Mutating an antibody against the phosphocarrier protein HPr

The target is the phosphocarrier protein HPr from Arthrobacter: MYTRKATIAASVGLHARPAAVFVRAVNKTGLPITLAKAGLAPVDGRSLLEVMSADFACGCEVEIAVAAGSHDDSHVRRAIDQLAQLLLTDLTDPA

The starting antibody Fv, numbered sequentially along each chain, is: VH: QVQLVETGGGLVQPGGSLRLSCEASEITISDYQMTWVRQAPGKGLEWVSLIGTGGQTFLSDSLKGRFTVSRDNSKNTMNLEMNSLRAGDTAVYYCARIMLTLFFAMDVWGQGTTVTVSS VL: AIQLTQSPSSLSASVGDRVTITCQATHDVFFGVNWYQQKPGKAPKLLIYDSDKLQTGVPSRFSGSGFGTTFTFTISSLQPEDIATYFCHQGLPNSSIFGPGTKVEIK

Predicted complex (target, then binder):
């Protein structure tokens, strides 16, 4: 099972517009992406409410994975890697 | 309206250096991800570099070690330092604004500055 | 890394014709592609973002579609001012890349 850790670069964390941008990207993958803090239960990366409620703050390390299911490993790996790239930036525009 | 203006292009010998600048109007450049894109004569578009809102920088793998992107917030400019220039670096250099709400599209472009590397 | 190709590399069509350009990626592009128009001697101009969304002020004859590895760009009724080269683009922060372009001419 492929997973990838990434550090949240967005100054407000995965809240408001950064969260909306990221959840939109997750849904474009068509995969059941999950996000987790170390040692905590994963949340559904497709759900804006779950992502914001999990409080992924700036500087937080998050683990990106796919929920159990029948998915091609290379397809999953590419999706997770592309999602991790989004987390390198602040994920918002002004006003 | 938002405008981007590139300056600093010119004729330079192989091995030389140039510094390009991109000055923004109507926006604060540090609020946006900004990018450099180049186009060799008669060729397509090639991504060069990006500077993020937090100051993090990314460069095309082939240009690492020779080019550096930076931002001067007091002058509202993004800069591209180009060293060890080669004939293959001859191009029009554009700066552009990236919009995350347009899903990383480049919505505003400068008119470009021409760099010619020739002996 | 993802590479983009475009077909055709060039085309010539009459005013009023429907024009279609295809962008192919070597691997899935999960977040879509953008399309730019570049007229001779000018900077590129954004037409379509996120695969199928029309940028503000762009005529409705321009459209896009696709997902995964195959994306299309369409001009429903070619106009004389549409003479340009059209580029697809994948804009992920650390892996931004353009297709090689498609030159469109009026015959």
């Amino acid at each position: 099972m492929y997973t990838r850790k990434a550090t949240i670069a967005a100054s407000v964390g995965l809240h408001a517009r950064p969260a909306a941008v990221f959840v939109r990207a997750v849904n474009k993958t068509g995969l059941p992406i999950t996000l987790a803090k170390a040692g905590l239960a994963p949340v559904d990366g497709r759900s804006l409410l779950e992502v914001m409620s999990a409080d992924f703050a700036c500087g937080c390390e998050v683990e990106i994975a796919v929920a159990a299911g029948s998915h091609d490993d290379s397809h999953v790996r590419r999706a997770i890697d592309q999602l991790a790239q989004l987390l390198l930036t602040d994920l918002t525009d002004p006003a | 309206q938002v405008q981007l203006v590139e300056t600093g292009g010119g004729l330079v010998q192989p091995g030389g250096s140039l510094r390009l600048s991109c000055e923004a109007s109507e926006i604060t450049i540090s609020d946006y991800q900004m990018t450099w894109v180049r186009q060799a004569p008669g060729k397509g578009l090639e991504w060069v570099s990006l500077i993020g809102t937090g100051g993090q920088t990314f460069l095309s793998d082939s240009l690492k070690g020779r080019f550096t992107v930076s931002r001067d917030n007091s002058k509202n400019t993004m800069n591209l330092e180009m060293n060890s220039l080669r004939a293959g670096d001859t191009a029009v250099y554009y700066c552009a604004r990236i919009m995350l709400t347009l899903f990383f599209a480049m919505d505003v472009w400068g008119q470009g500055t021409t760099v010619t590397v020739s002996s | 890394a993802i590479q983009l190709t475009q077909s055709p590399s060039s085309l010539s069509a009459s005013v009023g014709d429907r024009v279609t350009i295809t962008c192919q990626a070597t691997h899935d592009v999960f977040f879509g592609v953008n399309w730019y128009q570049q007229k001779p001697g000018k900077a590129p101009k954004l037409l379509i973002y996120d695969s199928d969304k029309l940028q503000t002020g762009v005529p409705s004859r321009f459209s896009g579609s696709g997902f995964g590895t195959t994306f299309t760009f369409t001009i429903s009724s070619l106009q004389p001012e549409d003479i340009a080269t059209y580029f697809c683009h994948q804009g992920l922060p650390n892996s931004s890349i353009f297709g090689p372009g498609t030159k469109v001419e009026i015959k």

All the structures and binding effects described here come from computation, and none has been measured.

Round one combines heavy-chain L100T with light-chain F31W/L92R, and the set is predicted to be damaging. In CDR-H3, L100 lies against the target's L91 and T92 and hydrogen bonds through its backbone to D93, whereas threonine only grazes D93. In CDR-L1, W31 keeps the old contacts and adds a hydrogen bond to the target's A25 backbone, while R92 in CDR-L3 loses the target's Q85. The weaker hold at position 100 may contribute, but no mutation is isolated.

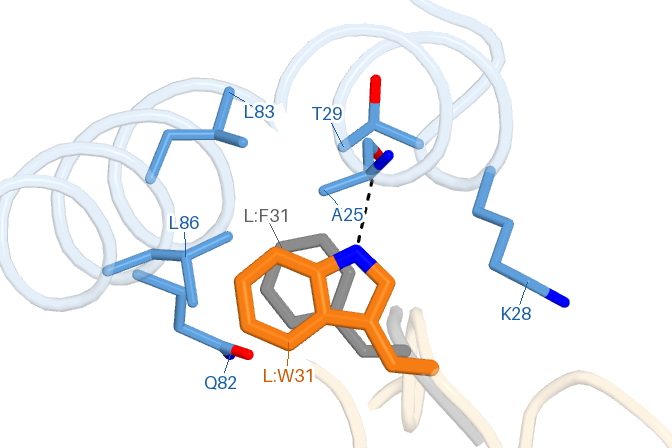
Light-chain F31W among the target's A25, K28, Q82 and L86, with the old side chain gray, the new one orange and target residues blue. In every panel, a dashed line is a polar contact in that particular model; the description keeps to bonds found in a majority of the models.

Light-chain L92P, on its own, is predicted to be harmless, though no improvement. Leucine rests on the target's Q82 and Q85, and proline hardly reaches either, which suggests that this packing is dispensable. The parent sequence stays as it is.

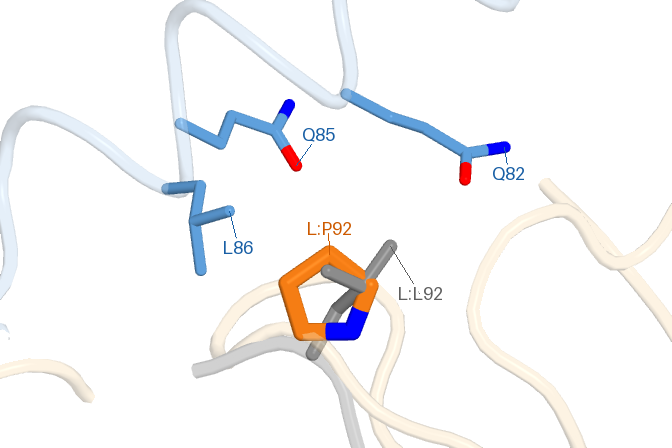
Light-chain L92P beside the target's Q82, Q85 and L86.

Next, light-chain F31V/L92F/N94K is predicted to be very harmful. No reliable bound structure emerges, so the new contacts are unknown. In the parent, F31 fits among the target's A25, K28, Q82, L83 and L86, while N94 in CDR-L3 only brushes Q85. Valine may be too small for that largely nonpolar patch, although the other mutations could share the blame.

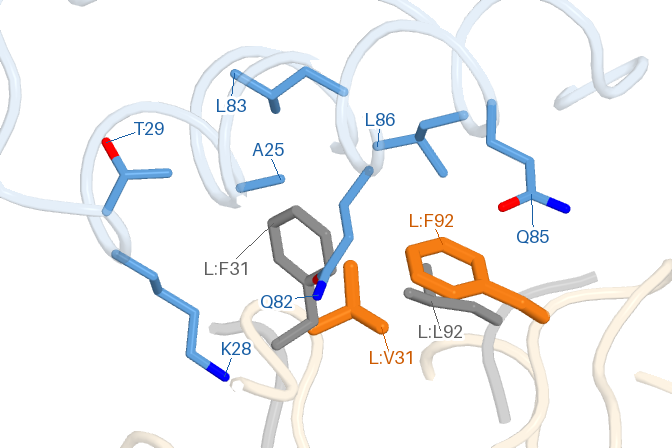
Light-chain F31V/L92F near the target's A25, K28, Q82, Q85 and L86.

Heavy-chain L100K/F104L with light-chain D28G is also predicted to be severely damaging, again without a dependable pose. It alters the CDR-H3 residues that meet the target's L91 to D93 and L86. It also removes the CDR-L1 side chain that hydrogen bonds to the target's H75. Which change matters most is unclear.

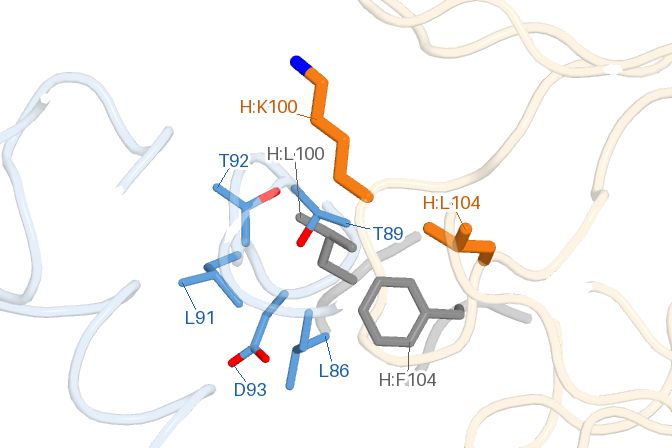
Heavy-chain L100K/F104L with the target's L86, T89, L91, T92 and D93.

Round five makes only light-chain F30H, and the predicted harm is large. This CDR-L1 phenylalanine nestles among the target's T29, H75, R78, A79 and Q82, with a backbone hydrogen bond to Q82. Histidine loses R78 and that bond, and light-chain D28 loses its own backbone bond to Q82. A smaller, more polar ring seems to seat the loop less well between the target's helices.

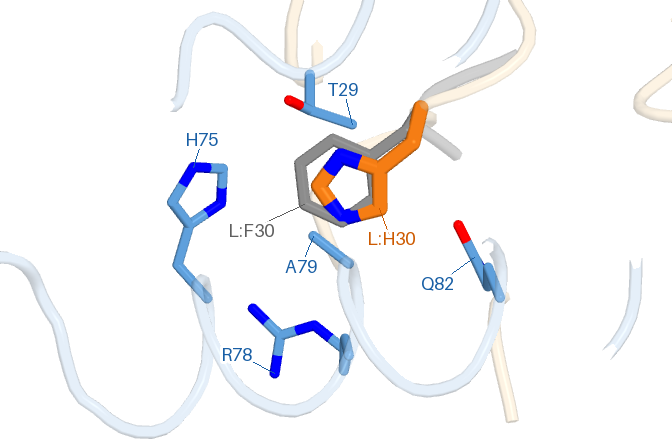
Light-chain F30H among the target's T29, H75, R78, A79 and Q82.

Heavy-chain Q33E, in CDR-H1, is predicted to be highly damaging. Glutamine sits against the target's T89, but with glutamate the complex cannot be modelled with confidence. The two are nearly the same shape, so charge is the likely cause: the acid would face a target loop that already carries D90 and D93.

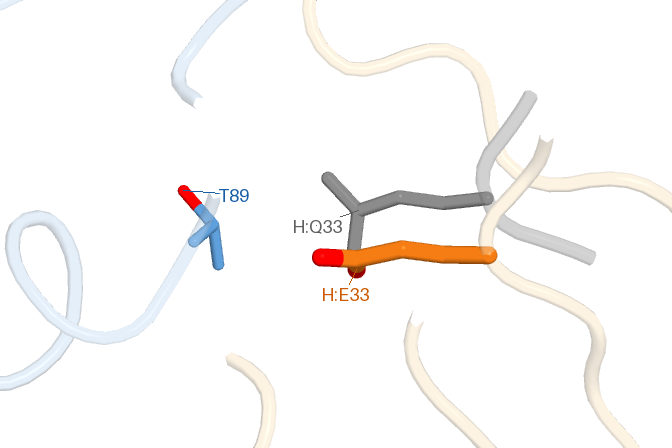
Heavy-chain Q33E next to the target's T89.

In CDR-H2, heavy-chain F58V is predicted to be harmful. The ring covers the target's L88, while valine makes no lasting contact. Heavy-chain L100 also loses the target's L91 and its bond to D93. Valine is hydrophobic but apparently too short to do the job.

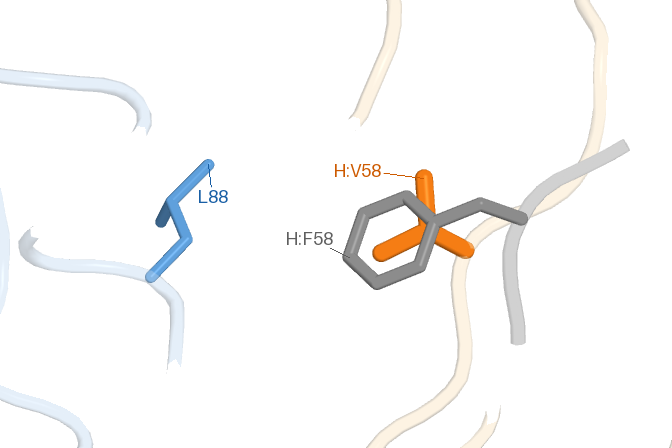
Heavy-chain F58V beside the target's L88.

For heavy-chain Q33Y/G54R/T101G, the prediction is a large loss. Y33 keeps the target's T89 and bonds to the D90 backbone. R54, in CDR-H2, forms a salt bridge with the target's D90 and a hydrogen bond to the A9 backbone, where glycine had no steady contact. But T101 in CDR-H3 gives up its side-chain and backbone bonds to the target's D93, and CDR-H1 slips off P94. Those losses plausibly outweigh the new bonds, though the mutations are not separated.

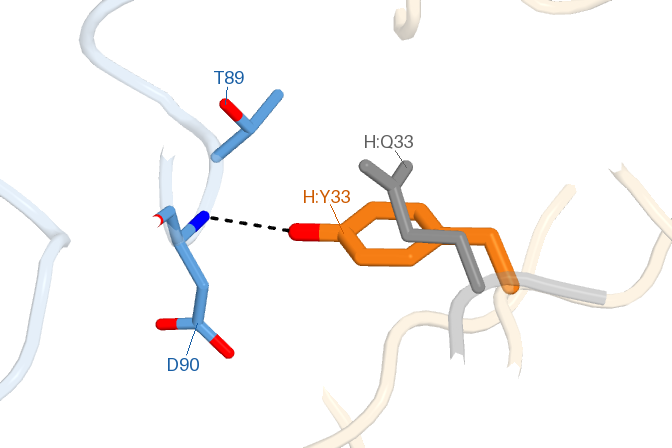
Heavy-chain Q33Y with the target's T89 and D90.

Heavy-chain D31M/L100M is predicted to be advantageous and becomes the parent sequence. M31, in CDR-H1, touches the target's P94 just as aspartate does, and M100 preserves leucine's contacts with L91, T92 and D93. With so little changed, the contacts do not explain the gain.

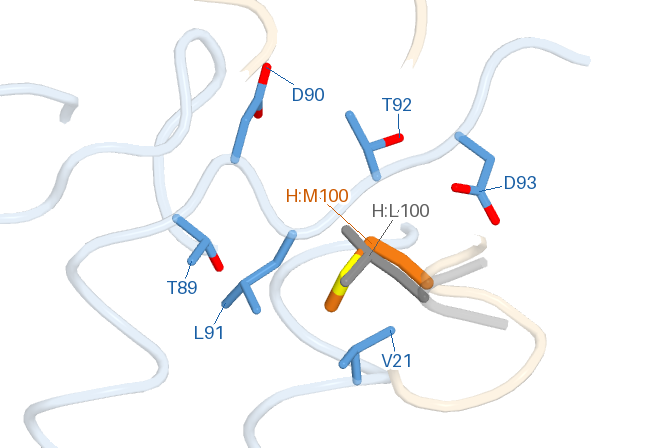
Heavy-chain L100M along the target's L91, T92 and D93.

On this new parent, heavy-chain M31L with light-chain F30W is predicted to be very damaging. L31 still meets the target's P94. W30, like histidine before it, loses the target's R78 and the backbone bond to Q82, and neighbouring light-chain F31 lets go of K28. The bulkier ring is the likelier culprit, though it is not tested alone.

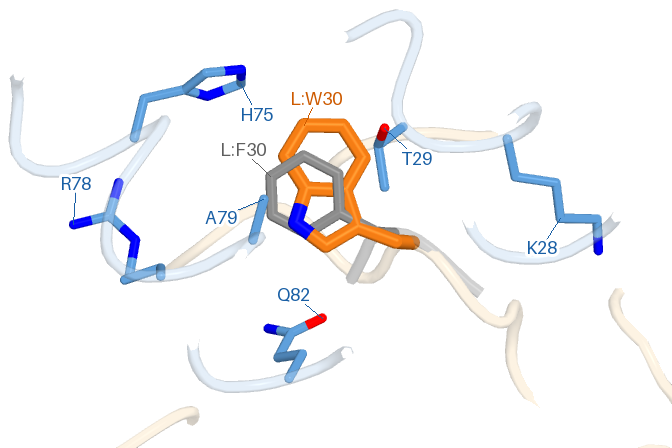
Light-chain F30W among the target's T29, H75, R78, A79 and Q82.

Round eleven, light-chain F30Y, is predicted to be harmful. Tyrosine picks up the target's K28 but loses H75, R78 and the backbone bond to Q82, and light-chain D28 no longer bonds to H75. Even an added hydroxyl seems to upset the fit. Smaller, larger and more polar rings have now all fallen short, pointing to a site closely matched to phenylalanine.

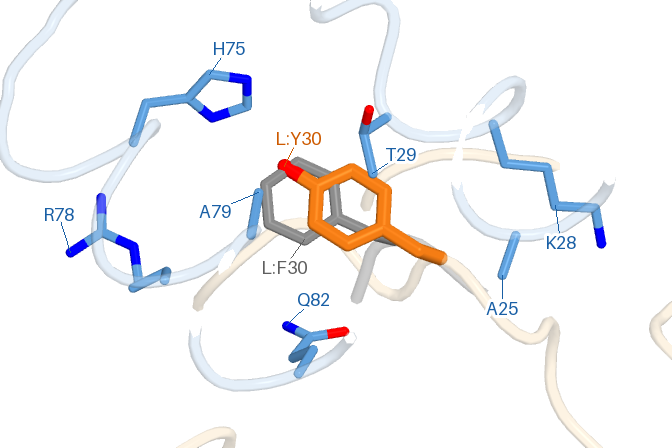
Light-chain F30Y with the target's K28, T29, H75, R78, A79 and Q82.

Heavy-chain F104H is predicted to be helpful and is carried forward. In the current parent, phenylalanine leans on the target's L86 and T89, whereas histidine only skims L86. Meanwhile heavy-chain Q33 gains hydrogen bonds to the target's T89 and D90 backbone, and heavy-chain F58 reaches T89. Heavy-chain M100 leaves L91 and T92, and heavy-chain T53 loses a bond to D90. The benefit may be indirect, with the smaller ring letting the target's loop settle against CDR-H1 and CDR-H2.

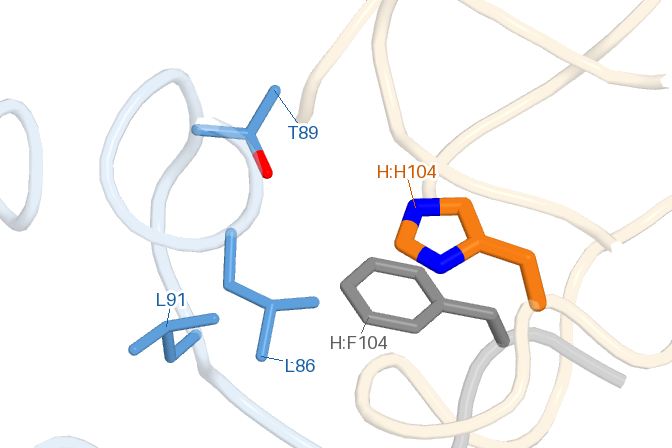
Heavy-chain F104H near the target's L86, T89 and L91.

Heavy-chain M31D/Q33H/M100D is predicted to be advantageous, so it becomes the parent sequence, restoring the original D31. H33 matches glutamine's packing on the target's T89 and its bonds to T89 and the D90 backbone. Positions 31 and 100 have at most glancing contacts, before or after. Light-chain N94 gains a bond to the target's Q85. Histidine may present a hydrogen-bond donor more rigidly than glutamine, but no single mutation can take the credit.

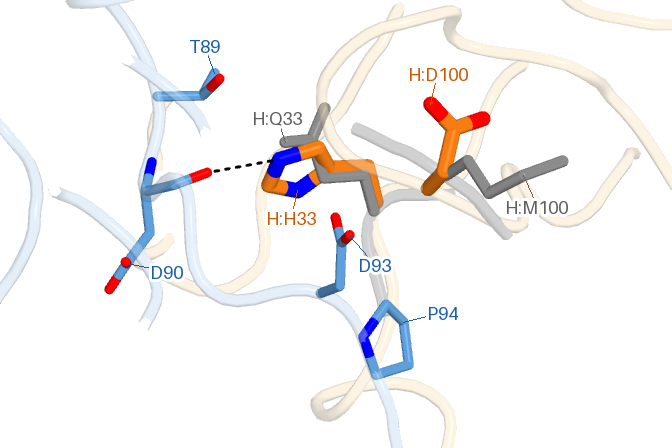
Heavy-chain Q33H/M100D with the target's T89, D90, D93 and P94.

Light-chain D28Q is predicted to be tolerated, with no gain, and is not kept. Glutamine rests against the target's H75 instead of hydrogen bonding to it, and the backbone bond to Q82 survives. The negative charge appears to be optional here.

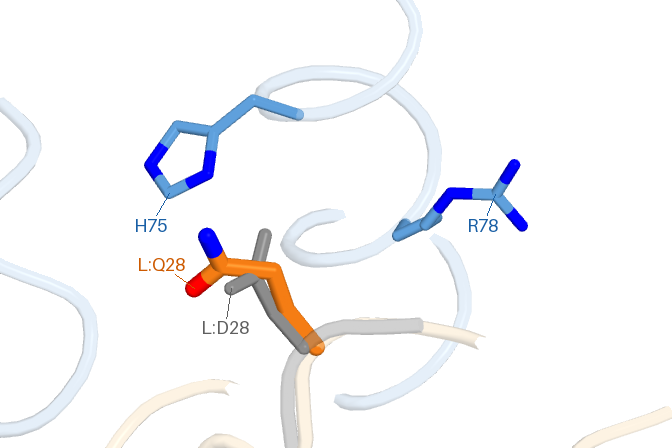
Light-chain D28Q beside the target's H75 and R78.

In CDR-H3, heavy-chain F103Y is predicted to make no real difference, leaving the parent unchanged. Phenylalanine lies along the target's K28, while tyrosine makes only faint contact with R24 and K28. This packing probably contributes little.

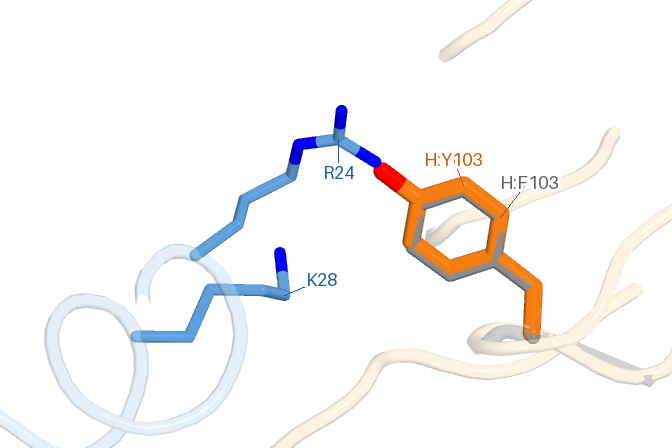
Heavy-chain F103Y near the target's R24 and K28.

Light-chain D50Y/N94M is predicted to be strongly harmful and is dropped. In CDR-L2, tyrosine replaces a salt bridge to the target's K28 with a hydrogen bond and packing. M94 keeps the target's L88 but bonds to Q85 through its backbone rather than its side chain, and heavy-chain H33 loses its bond to T89. Losing the charge pair is a plausible cause, though either mutation could be responsible.

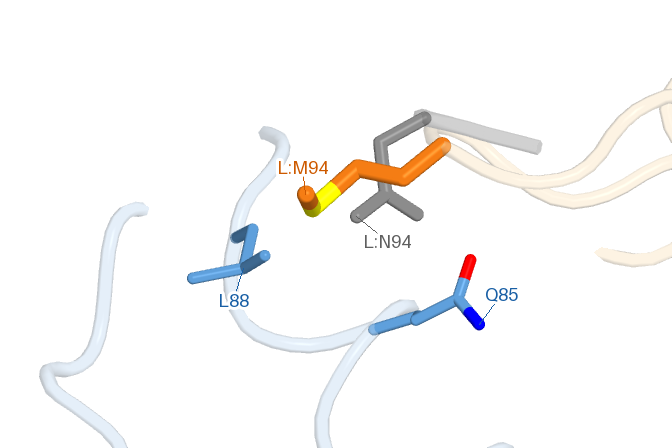
Light-chain N94M with the target's Q85 and L88.

The best design is the one from round thirteen, which differs from the start by heavy-chain Q33H/L100D/F104H. It is predicted to bind far better, with a confidently modelled interface.

Its sequence is: VH: QVQLVETGGGLVQPGGSLRLSCEASEITISDYHMTWVRQAPGKGLEWVSLIGTGGQTFLSDSLKGRFTVSRDNSKNTMNLEMNSLRAGDTAVYYCARIMDTLFHAMDVWGQGTTVTVSS VL: AIQLTQSPSSLSASVGDRVTITCQATHDVFFGVNWYQQKPGKAPKLLIYDSDKLQTGVPSRFSGSGFGTTFTFTISSLQPEDIATYFCHQGLPNSSIFGPGTKVEIK

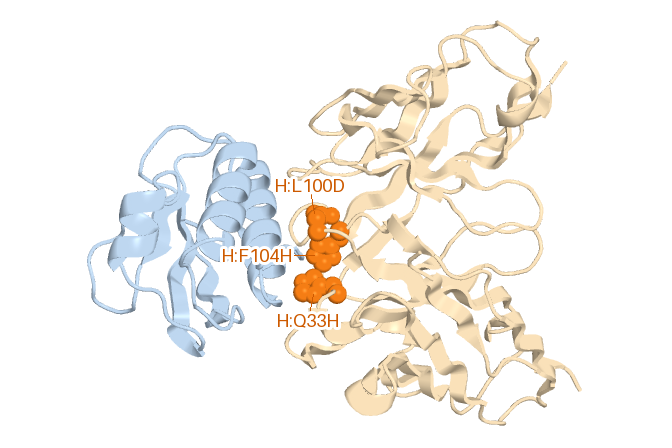
The final complex, with the target pale blue, the antibody pale orange and the side chains that differ from the start as orange spheres.

Against this target, the predictions favor aromatic packing on the helices and hydrogen bonds along the C-terminal loop. On the light chain, they favor phenylalanine at 30, between the target's T29 and its H75 to Q82 stretch, over histidine, tyrosine or tryptophan. With less certainty, they favor a large ring at 31, an acid at 50 facing the target's K28, and asparagine at 94 for Q85. Light-chain 28 and 92 allow some variation.

On the heavy chain, the predictions favor a ring at 58 over the target's L88, histidine rather than phenylalanine at 104, and a neutral hydrogen-bond donor such as histidine or glutamine at 33 for T89 and the D90 backbone. T101, which bonds to the target's D93, looks worth keeping, while position 100 need not be hydrophobic. The changes to avoid are an acid at heavy-chain 33, a short side chain at heavy-chain 58, and new contacts that come at the expense of the existing backbone hydrogen bonds at light-chain 30 and heavy-chain 101.